Engineer: What kind of surface does this antibody Fv cover on its target, a SinR family protein from Acinetobacter? The target sequence may be just one domain of the protein.

Target: MANYLISYDLIGDKDYEKLFEAIKSIANGYSRPLKSVWIIGHKGEASDIVNALSRYIDNNDKLFVTLVTKDTSWTKTLKDSTREWLKKYIWL

Starting design: VH: QITLKESGPTLVKPTQTLTLTCTFSGFSISRRHLAYSWIRQPPGKALEWLASIWSDDDKYYNPSLKSRLTVTKDTSKNQVVLTMTNMDPVDTATYYCARKVRGFFKYWGQGTLVTVSS VL: DIQMTQSPSSLSTSVGDRVTITCRASQDINYKVAWYQQKPGKAPKLLIYDIDDLQSGVASRFSGSGSGTDFTFTISSLQPEDVATYFCQQAQTFPPTFGQGTKLEIK

Co-folded model of the target and the binder:
Amino acid sequence: MANYLISYDLIGDKDYEKLFEAIKSIANGYSRPLKSVWIIGHKGEASDIVNALSRYIDNNDKLFVTLVTKDTSWTKTLKDSTREWLKKYIWL
Amino acid sequence: QITLKESGPTLVKPTQTLTLTCTFSGFSISRRHLAYSWIRQPPGKALEWLASIWSDDDKYYNPSLKSRLTVTKDTSKNQVVLTMTNMDPVDTATYYCARKVRGFFKYWGQGTLVTVSS
Amino acid sequence: DIQMTQSPSSLSTSVGDRVTITCRASQDINYKVAWYQQKPGKAPKLLIYDIDDLQSGVASRFSGSGSGTDFTFTISSLQPEDVATYFCQQAQTFPPTFGQGTKLEIK
């Protein structure tokens, strides 16, 4: 079980609701600290996450996944519930 | 240039079934990751979402109206069709088709007023 | 369903004035709110989405702010062509729901 950052550029006038539901469905816990950034728990590797999500995006969309470590920080302007989730699951 | 146009009857009697067609131009409704919606607005009142159909044929209906609504699409004609049964005078409204983009409605038809009266 | 309540229901002000319209959601909708302009006999026009993101081709005098349940739409300097009804819409929780609208007029 590791924590991953998922980030994307979603291009064009499409509806990505199904991508967001897929992210939630593969996550063992999740937070969405920014509009284009998620942090999730996942048992597989980063490539497994990319493969699982690829059918929910088009060729011109960009998806990036990387491992998250305890050396993670944020500004106080994040939503309170997001900051508490990050403290609990990333720092501890 | 993307355009949407509603067509169908403008006058319907109570208990009758309304059928509205939205014709799309400037793109194919078979393109992946697109959603098409029907939204109505009674005179002087708020918009009310009715139904959506996705390019993969997933369908979603307003729970308060679900038993009366059917949405379908015909990709060969580039059309989406709404059927609403058992019309009542309270259903008098302007009916819009729209294309949903990122959860919001970016592209709209001009709308068609449907009056339900004896 | 999430109820979206707008304030005020109507507003009359002068060209060049700052206009503020508010929308309150009955529960947390995160950032999933949009603002539309509707002129008589016309379809709605999307102006702002996701609180503060301006739709392409929309004048910079339009802006949005807020979080959670309380959202604000602002016209920094009212122009004659801005006479319309404005309303919010949430997209966080199914089904999508709309505010009742604010009719904006010029004195």

Analyst: It covers a highly charged patch of loops and neighboring helices. The heavy chain sits over a stretch rich in both acidic residues and lysines, while the light chain meets mostly basic side chains. Every structure and effect here comes from computational prediction, and none has been confirmed by experiment.

The prefixes H: and L: mark the binder's heavy and light chains, and unprefixed residues belong to the target. Numbering runs sequentially along each chain and follows no antibody scheme.

Engineer: Take the starting design as the running best. How does H:Lys100→Asn/H:Arg102→Trp, in CDR-H3, compare?

Analyst: The calculation strongly disfavors it. In the starting design, H:Lys100 forms salt bridges with target Asp15 and Glu17. H:Arg102 lies against Leu10 and Tyr16 and hydrogen-bonds to the backbone of Leu10 and Gly12, while its own backbone bonds to Lys14 and Asp15.

The mutant has no reliable predicted placement, so its contacts are unknown. Asparagine lacks lysine's charge, and tryptophan cannot reproduce arginine's spread of hydrogen-bond donors. Either swap, or both, could be responsible.

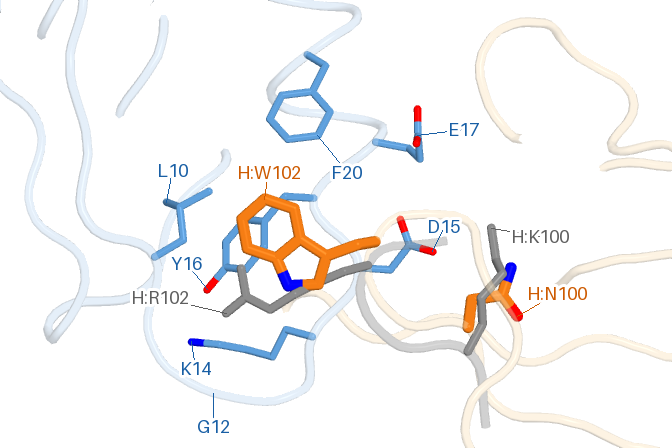
H:Lys100→Asn/H:Arg102→Trp is shown with old side chains in gray, new ones in orange, and target residues including Leu10, Asp15, Tyr16 and Glu17 in blue. Dashes in these pictures mark polar contacts in a single prediction; the text goes by what most predictions agree on, which may be fewer bonds.

Engineer: What about H:Gly103→Phe, in the same loop?

Analyst: Predicted binding is greatly reduced. The glycine backbone hydrogen-bonds to target Asp15, and with phenylalanine there the complex cannot be modelled with confidence. Glycine allows close approaches and backbone angles that other residues resist, so the loop may have no room for a ring here.

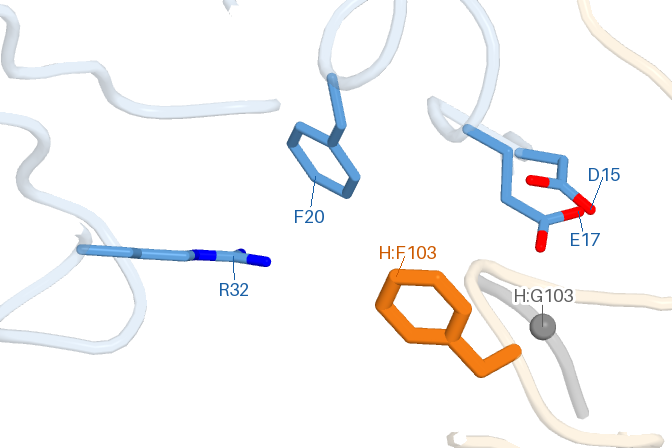
H:Gly103→Phe is shown with target Asp15, Glu17, Phe20 and Arg32.

Engineer: And H:Val101→Tyr, also in CDR-H3?

Analyst: It comes out far behind in the prediction, leaving the starting design as the running best. Valine rests against target Asp13. The mutant's pose is too uncertain to show what tyrosine does, but its much larger side chain plausibly disturbs the fit between the two loops.

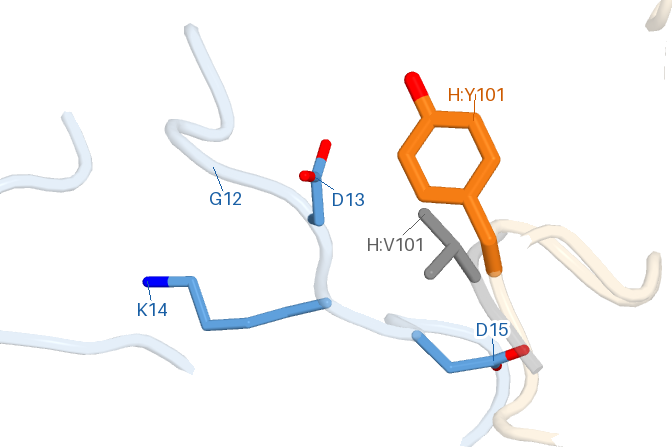
H:Val101→Tyr appears beside the target loop from Gly12 to Asp15.

Engineer: On the light chain, what does L:Gln92→Glu do in CDR-L3?

Analyst: It is strongly favored by the calculation, and this mutant becomes the running best. Glutamine has no consistent contact with the target, whereas glutamate forms a salt bridge with Lys24 on a target helix. The two side chains are nearly the same shape, which points to charge as the cause.

Other contacts appear too: H:His33 settles against Ile57, and L:Tyr31 against Arg32 and Leu34. The new charge pair may help seat the whole Fv.

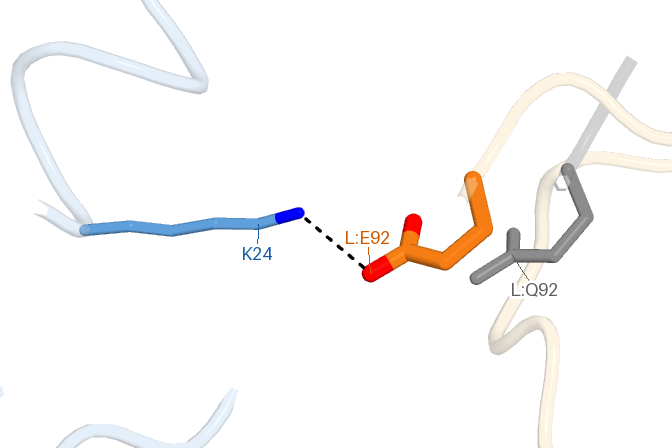
L:Gln92→Glu is shown with target Lys24.

Engineer: With L:Glu92 carried forward, how does H:Ala35→Ser/L:Pro95→Ser fare?

Analyst: The pair is predicted to be helpful, and both swaps join the running best. In CDR-H1, alanine only grazes target Asp15, while serine sits against it and adds a hydrogen bond. A small hydroxyl group is a natural partner for a nearby carboxylate.

In CDR-L3, neither proline nor serine makes a lasting target contact, but neighboring L:Phe94 now lies against Glu17, Lys18 and Glu21. Removing proline may let that loop adjust. Meanwhile, the backbone of H:Arg102 loses its bond to Asp15. Because the swaps arrive together, the gain cannot be assigned to either.

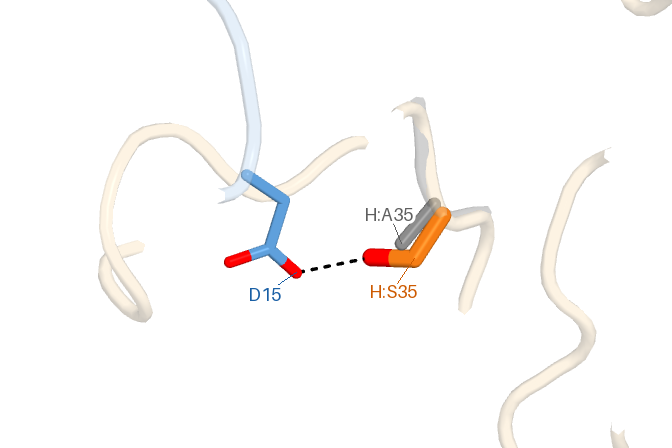
H:Ala35→Ser is drawn next to target Asp15.

Engineer: What happens with L:Tyr31→Phe in CDR-L1?

Analyst: Predicted binding is essentially unchanged, so the running best keeps tyrosine. Both rings lie against target Arg32, Leu34 and Lys35. Phenylalanine gives up the hydrogen bond to the Pro33 backbone, which suggests that this bond adds little. A hydroxyl that bonds to the target must first shed water, so its net benefit can be small.

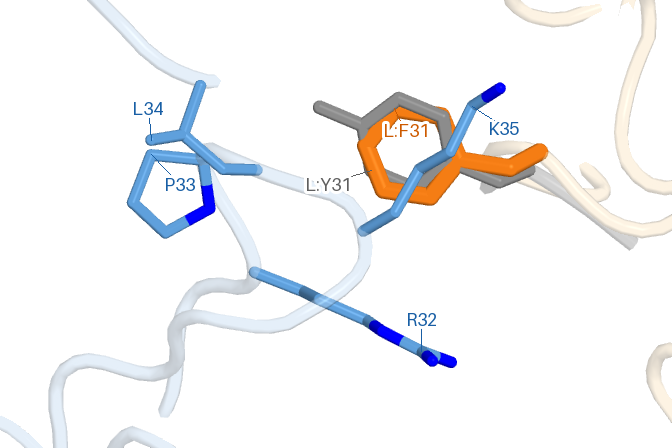
L:Tyr31→Phe is shown with target Arg32, Pro33, Leu34 and Lys35.

Engineer: How about H:His33→Met in CDR-H1?

Analyst: It is predicted to be harmless, but brings no clear gain and is not kept. Histidine nestles among target Lys14, Tyr56, Ile57 and Asp58, with hydrogen bonds to Asp58 and the Ile57 backbone. Methionine loses those bonds but preserves the packing and the main-chain bond to Asp15. It also reaches Tyr16, and H:Arg32 picks up a bond to the Ile57 backbone. The gains and losses appear to balance.

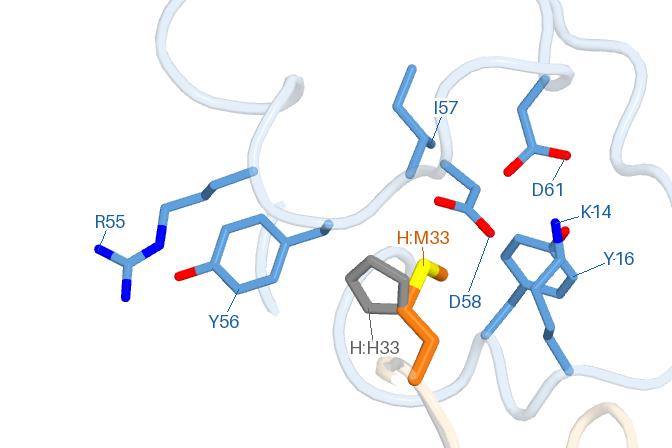
H:His33→Met appears among target residues including Lys14, Tyr16, Tyr56, Ile57 and Asp58.

Engineer: And the double mutant H:His33→Tyr/H:Gly103→Trp?

Analyst: It is predicted to destabilize the complex severely. Tyrosine retains most of histidine's contacts, apart from the hydrogen bond to target Asp58. Tryptophan leans on Glu17, but the backbone bond that glycine makes to Asp15 is gone. In addition, H:Arg102 no longer rests on Leu10, and H:Arg32 loses its bond to the Arg55 backbone and its salt bridge with Asp58.

Since phenylalanine alone at H:103 is also strongly disfavored, bulk there is the likelier cause, although a contribution from the tyrosine cannot be excluded.

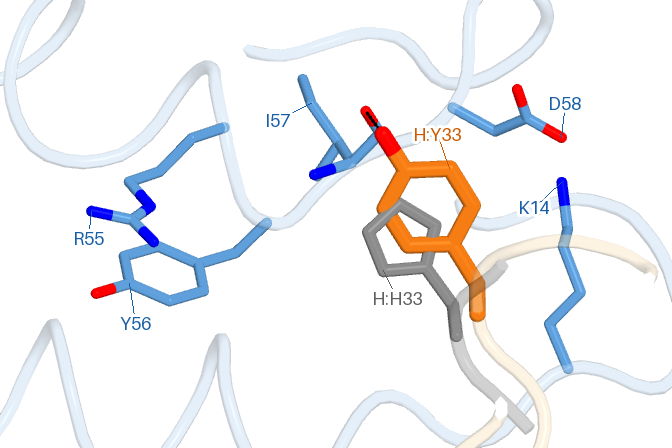
H:His33→Tyr is shown with target Lys14, Arg55, Tyr56, Ile57 and Asp58.

Engineer: What does the prediction make of L:Asp28→Lys in CDR-L1?

Analyst: That mutant comes out behind. Aspartate forms a salt bridge with target Lys79, while lysine finds no steady partner. The reversal removes an attraction and may add repulsion, so this part of the target seems to prefer an acidic neighbor.

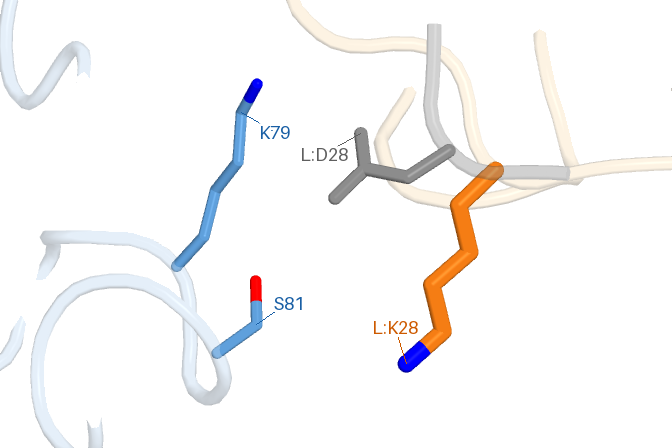
L:Asp28→Lys is drawn with target Lys79 and Ser81.

Engineer: Back in CDR-H3, how does H:Val101→Asn do?

Analyst: Predicted binding is reduced. Asparagine stays against target Asp13, as valine does, and even adds a hydrogen bond to it, but H:Ser35 loses its close fit with Asp15. The new bond may not repay the cost of taking an amide out of water. Together with the tyrosine mutant, this suggests that a compact, nonpolar side chain suits the position.

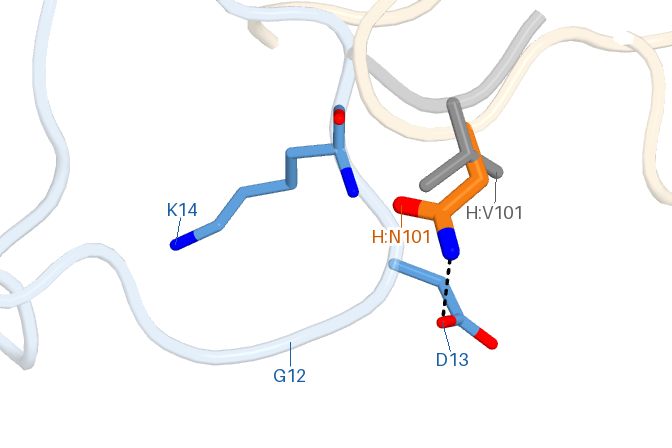
H:Val101→Asn appears with target Gly12, Asp13 and Lys14.

Engineer: And H:Arg99→Tyr, earlier in that loop?

Analyst: The calculation disfavors it. Both residues hydrogen-bond to the backbone of target Asp13. Elsewhere, H:Tyr107 stops packing against Asp13, while the H:Arg102 backbone regains its bond to Asp15. These contacts do not clearly explain the result, though arginine's positive charge may be useful near the target's aspartates.

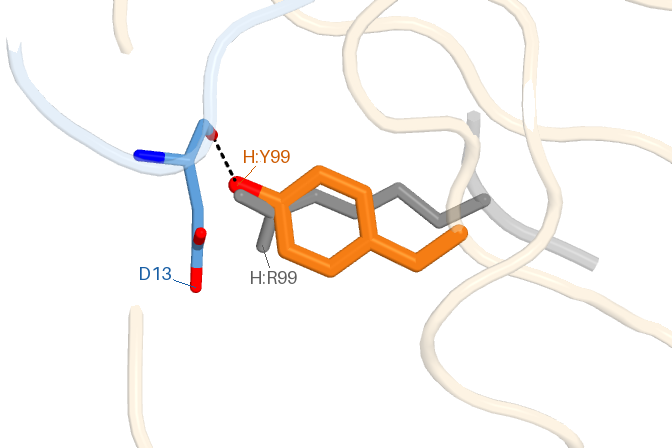
H:Arg99→Tyr is shown beside target Asp13.

Engineer: What is the outcome for L:Asp50→Trp in CDR-L2?

Analyst: It is predicted to be very harmful. Aspartate sits against target Lys35 and bonds to it through the binder's backbone. Tryptophan keeps both interactions and also reaches Phe20. However, L:Lys32 now lies close to the like-charged target Arg32, and H:Ser35 loses its packing on Asp15. A reasonable inference is that replacing an acid with a bulky ring among these positive charges costs more than the added hydrophobic contact returns.

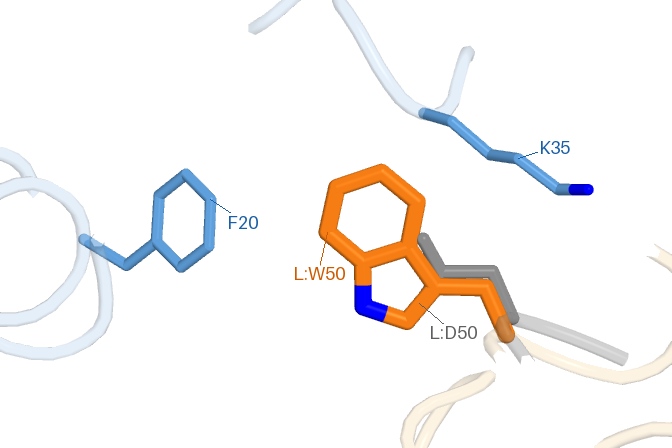
L:Asp50→Trp is drawn with target Phe20 and Lys35.

Engineer: How does L:Lys32→Met in CDR-L1 compare?

Analyst: Predicted binding is improved, and the swap enters the running best. Lysine only brushes target Phe20 and Arg32, whereas methionine packs against the Phe20 ring. Its flexible, nonpolar side chain suits an aromatic surface, and the swap also removes a positive charge near Arg32. Both effects may contribute, and the mutant comes out ahead even though H:Arg102 loses its contact with Tyr16.

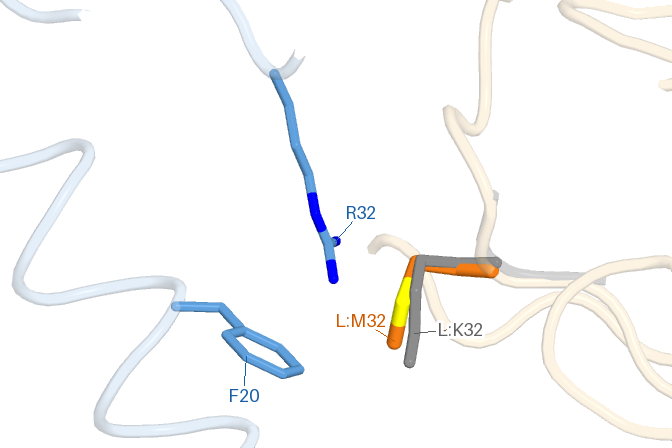
L:Lys32→Met is shown with target Phe20 and Arg32.

Engineer: With L:Met32 now beside it, what does L:Tyr31→Phe do?

Analyst: It comes out about level in the prediction, and tyrosine stays. Here tyrosine hydrogen-bonds to the backbone of target Arg32 and Pro33 and lies along the stretch from Arg32 to Lys35. Phenylalanine loses the bonds and keeps the packing. The hydroxyl therefore looks dispensable in both backgrounds.

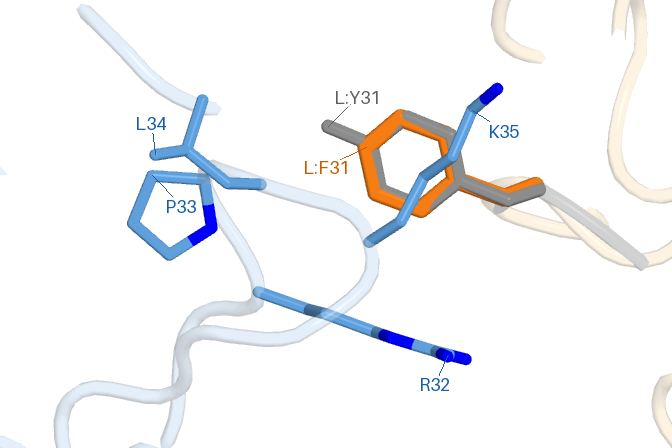
L:Tyr31→Phe appears alongside the target loop from Arg32 to Lys35.

Engineer: What about L:Asp52→Asn in CDR-L2?

Analyst: The calculation has no clear preference, so the running best keeps aspartate. Its salt bridge with target Lys35 becomes a hydrogen bond in the mutant. L:Asp53 also pairs with that lysine, which may explain why a neutral polar partner is enough here.

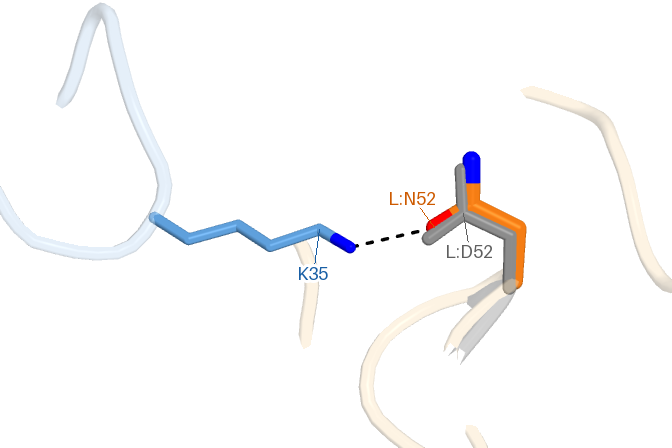
L:Asp52→Asn is shown with target Lys35.

Engineer: Which design ranks highest overall?

Analyst: The one carrying H:Ala35→Ser/L:Lys32→Met/L:Gln92→Glu/L:Pro95→Ser. It comes out far ahead of the starting design in the prediction, and its interface is modelled with confidence.

Final design: VH: QITLKESGPTLVKPTQTLTLTCTFSGFSISRRHLSYSWIRQPPGKALEWLASIWSDDDKYYNPSLKSRLTVTKDTSKNQVVLTMTNMDPVDTATYYCARKVRGFFKYWGQGTLVTVSS VL: DIQMTQSPSSLSTSVGDRVTITCRASQDINYMVAWYQQKPGKAPKLLIYDIDDLQSGVASRFSGSGSGTDFTFTISSLQPEDVATYFCQQAETFSPTFGQGTKLEIK

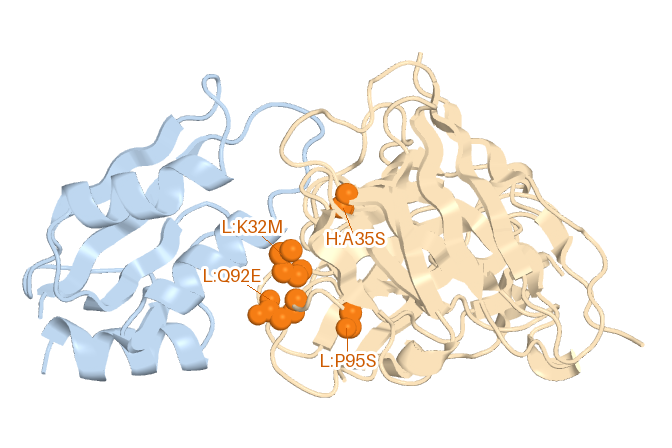
The whole final complex is shown with the target in pale blue, the binder in pale orange, and the side chains that differ from the start as orange spheres.

Engineer: So what does this target want from a binder?

Analyst: The predictions favor a heavy chain fitted closely around the target stretch from Leu10 to Lys18. H:Arg99, H:Val101, H:Lys106 and H:Tyr107 gather at Asp13, H:Lys100 pairs with Asp15 and Glu17, and H:Arg102 holds the target backbone. Small residues, H:Gly103 and H:Ser35, hydrogen-bond to Asp15, although the evidence for that serine comes only in combination with L:Ser95. H:Trp54, H:Asp56 and H:Asp58 meet Lys18 in the model, but no swap tests them.

On the light chain, the predictions favor acids facing the target's lysines: L:Glu92 at Lys24, L:Asp28 at Lys79 and L:Asp50 at Lys35. They also prefer nonpolar methionine to lysine at L:32, against Phe20. There is latitude where a replacement preserves the packing or a polar contact, as with methionine at H:33, phenylalanine at L:31 and asparagine at L:52.

They disfavor large aromatic rings at H:101, H:103 and L:50, asparagine at H:101, lysine at L:28, and the swaps that remove basic residues from CDR-H3. An extra hydrogen bond or hydrophobic contact is not enough to improve predicted binding if it comes at the expense of the existing fit or charge pairing.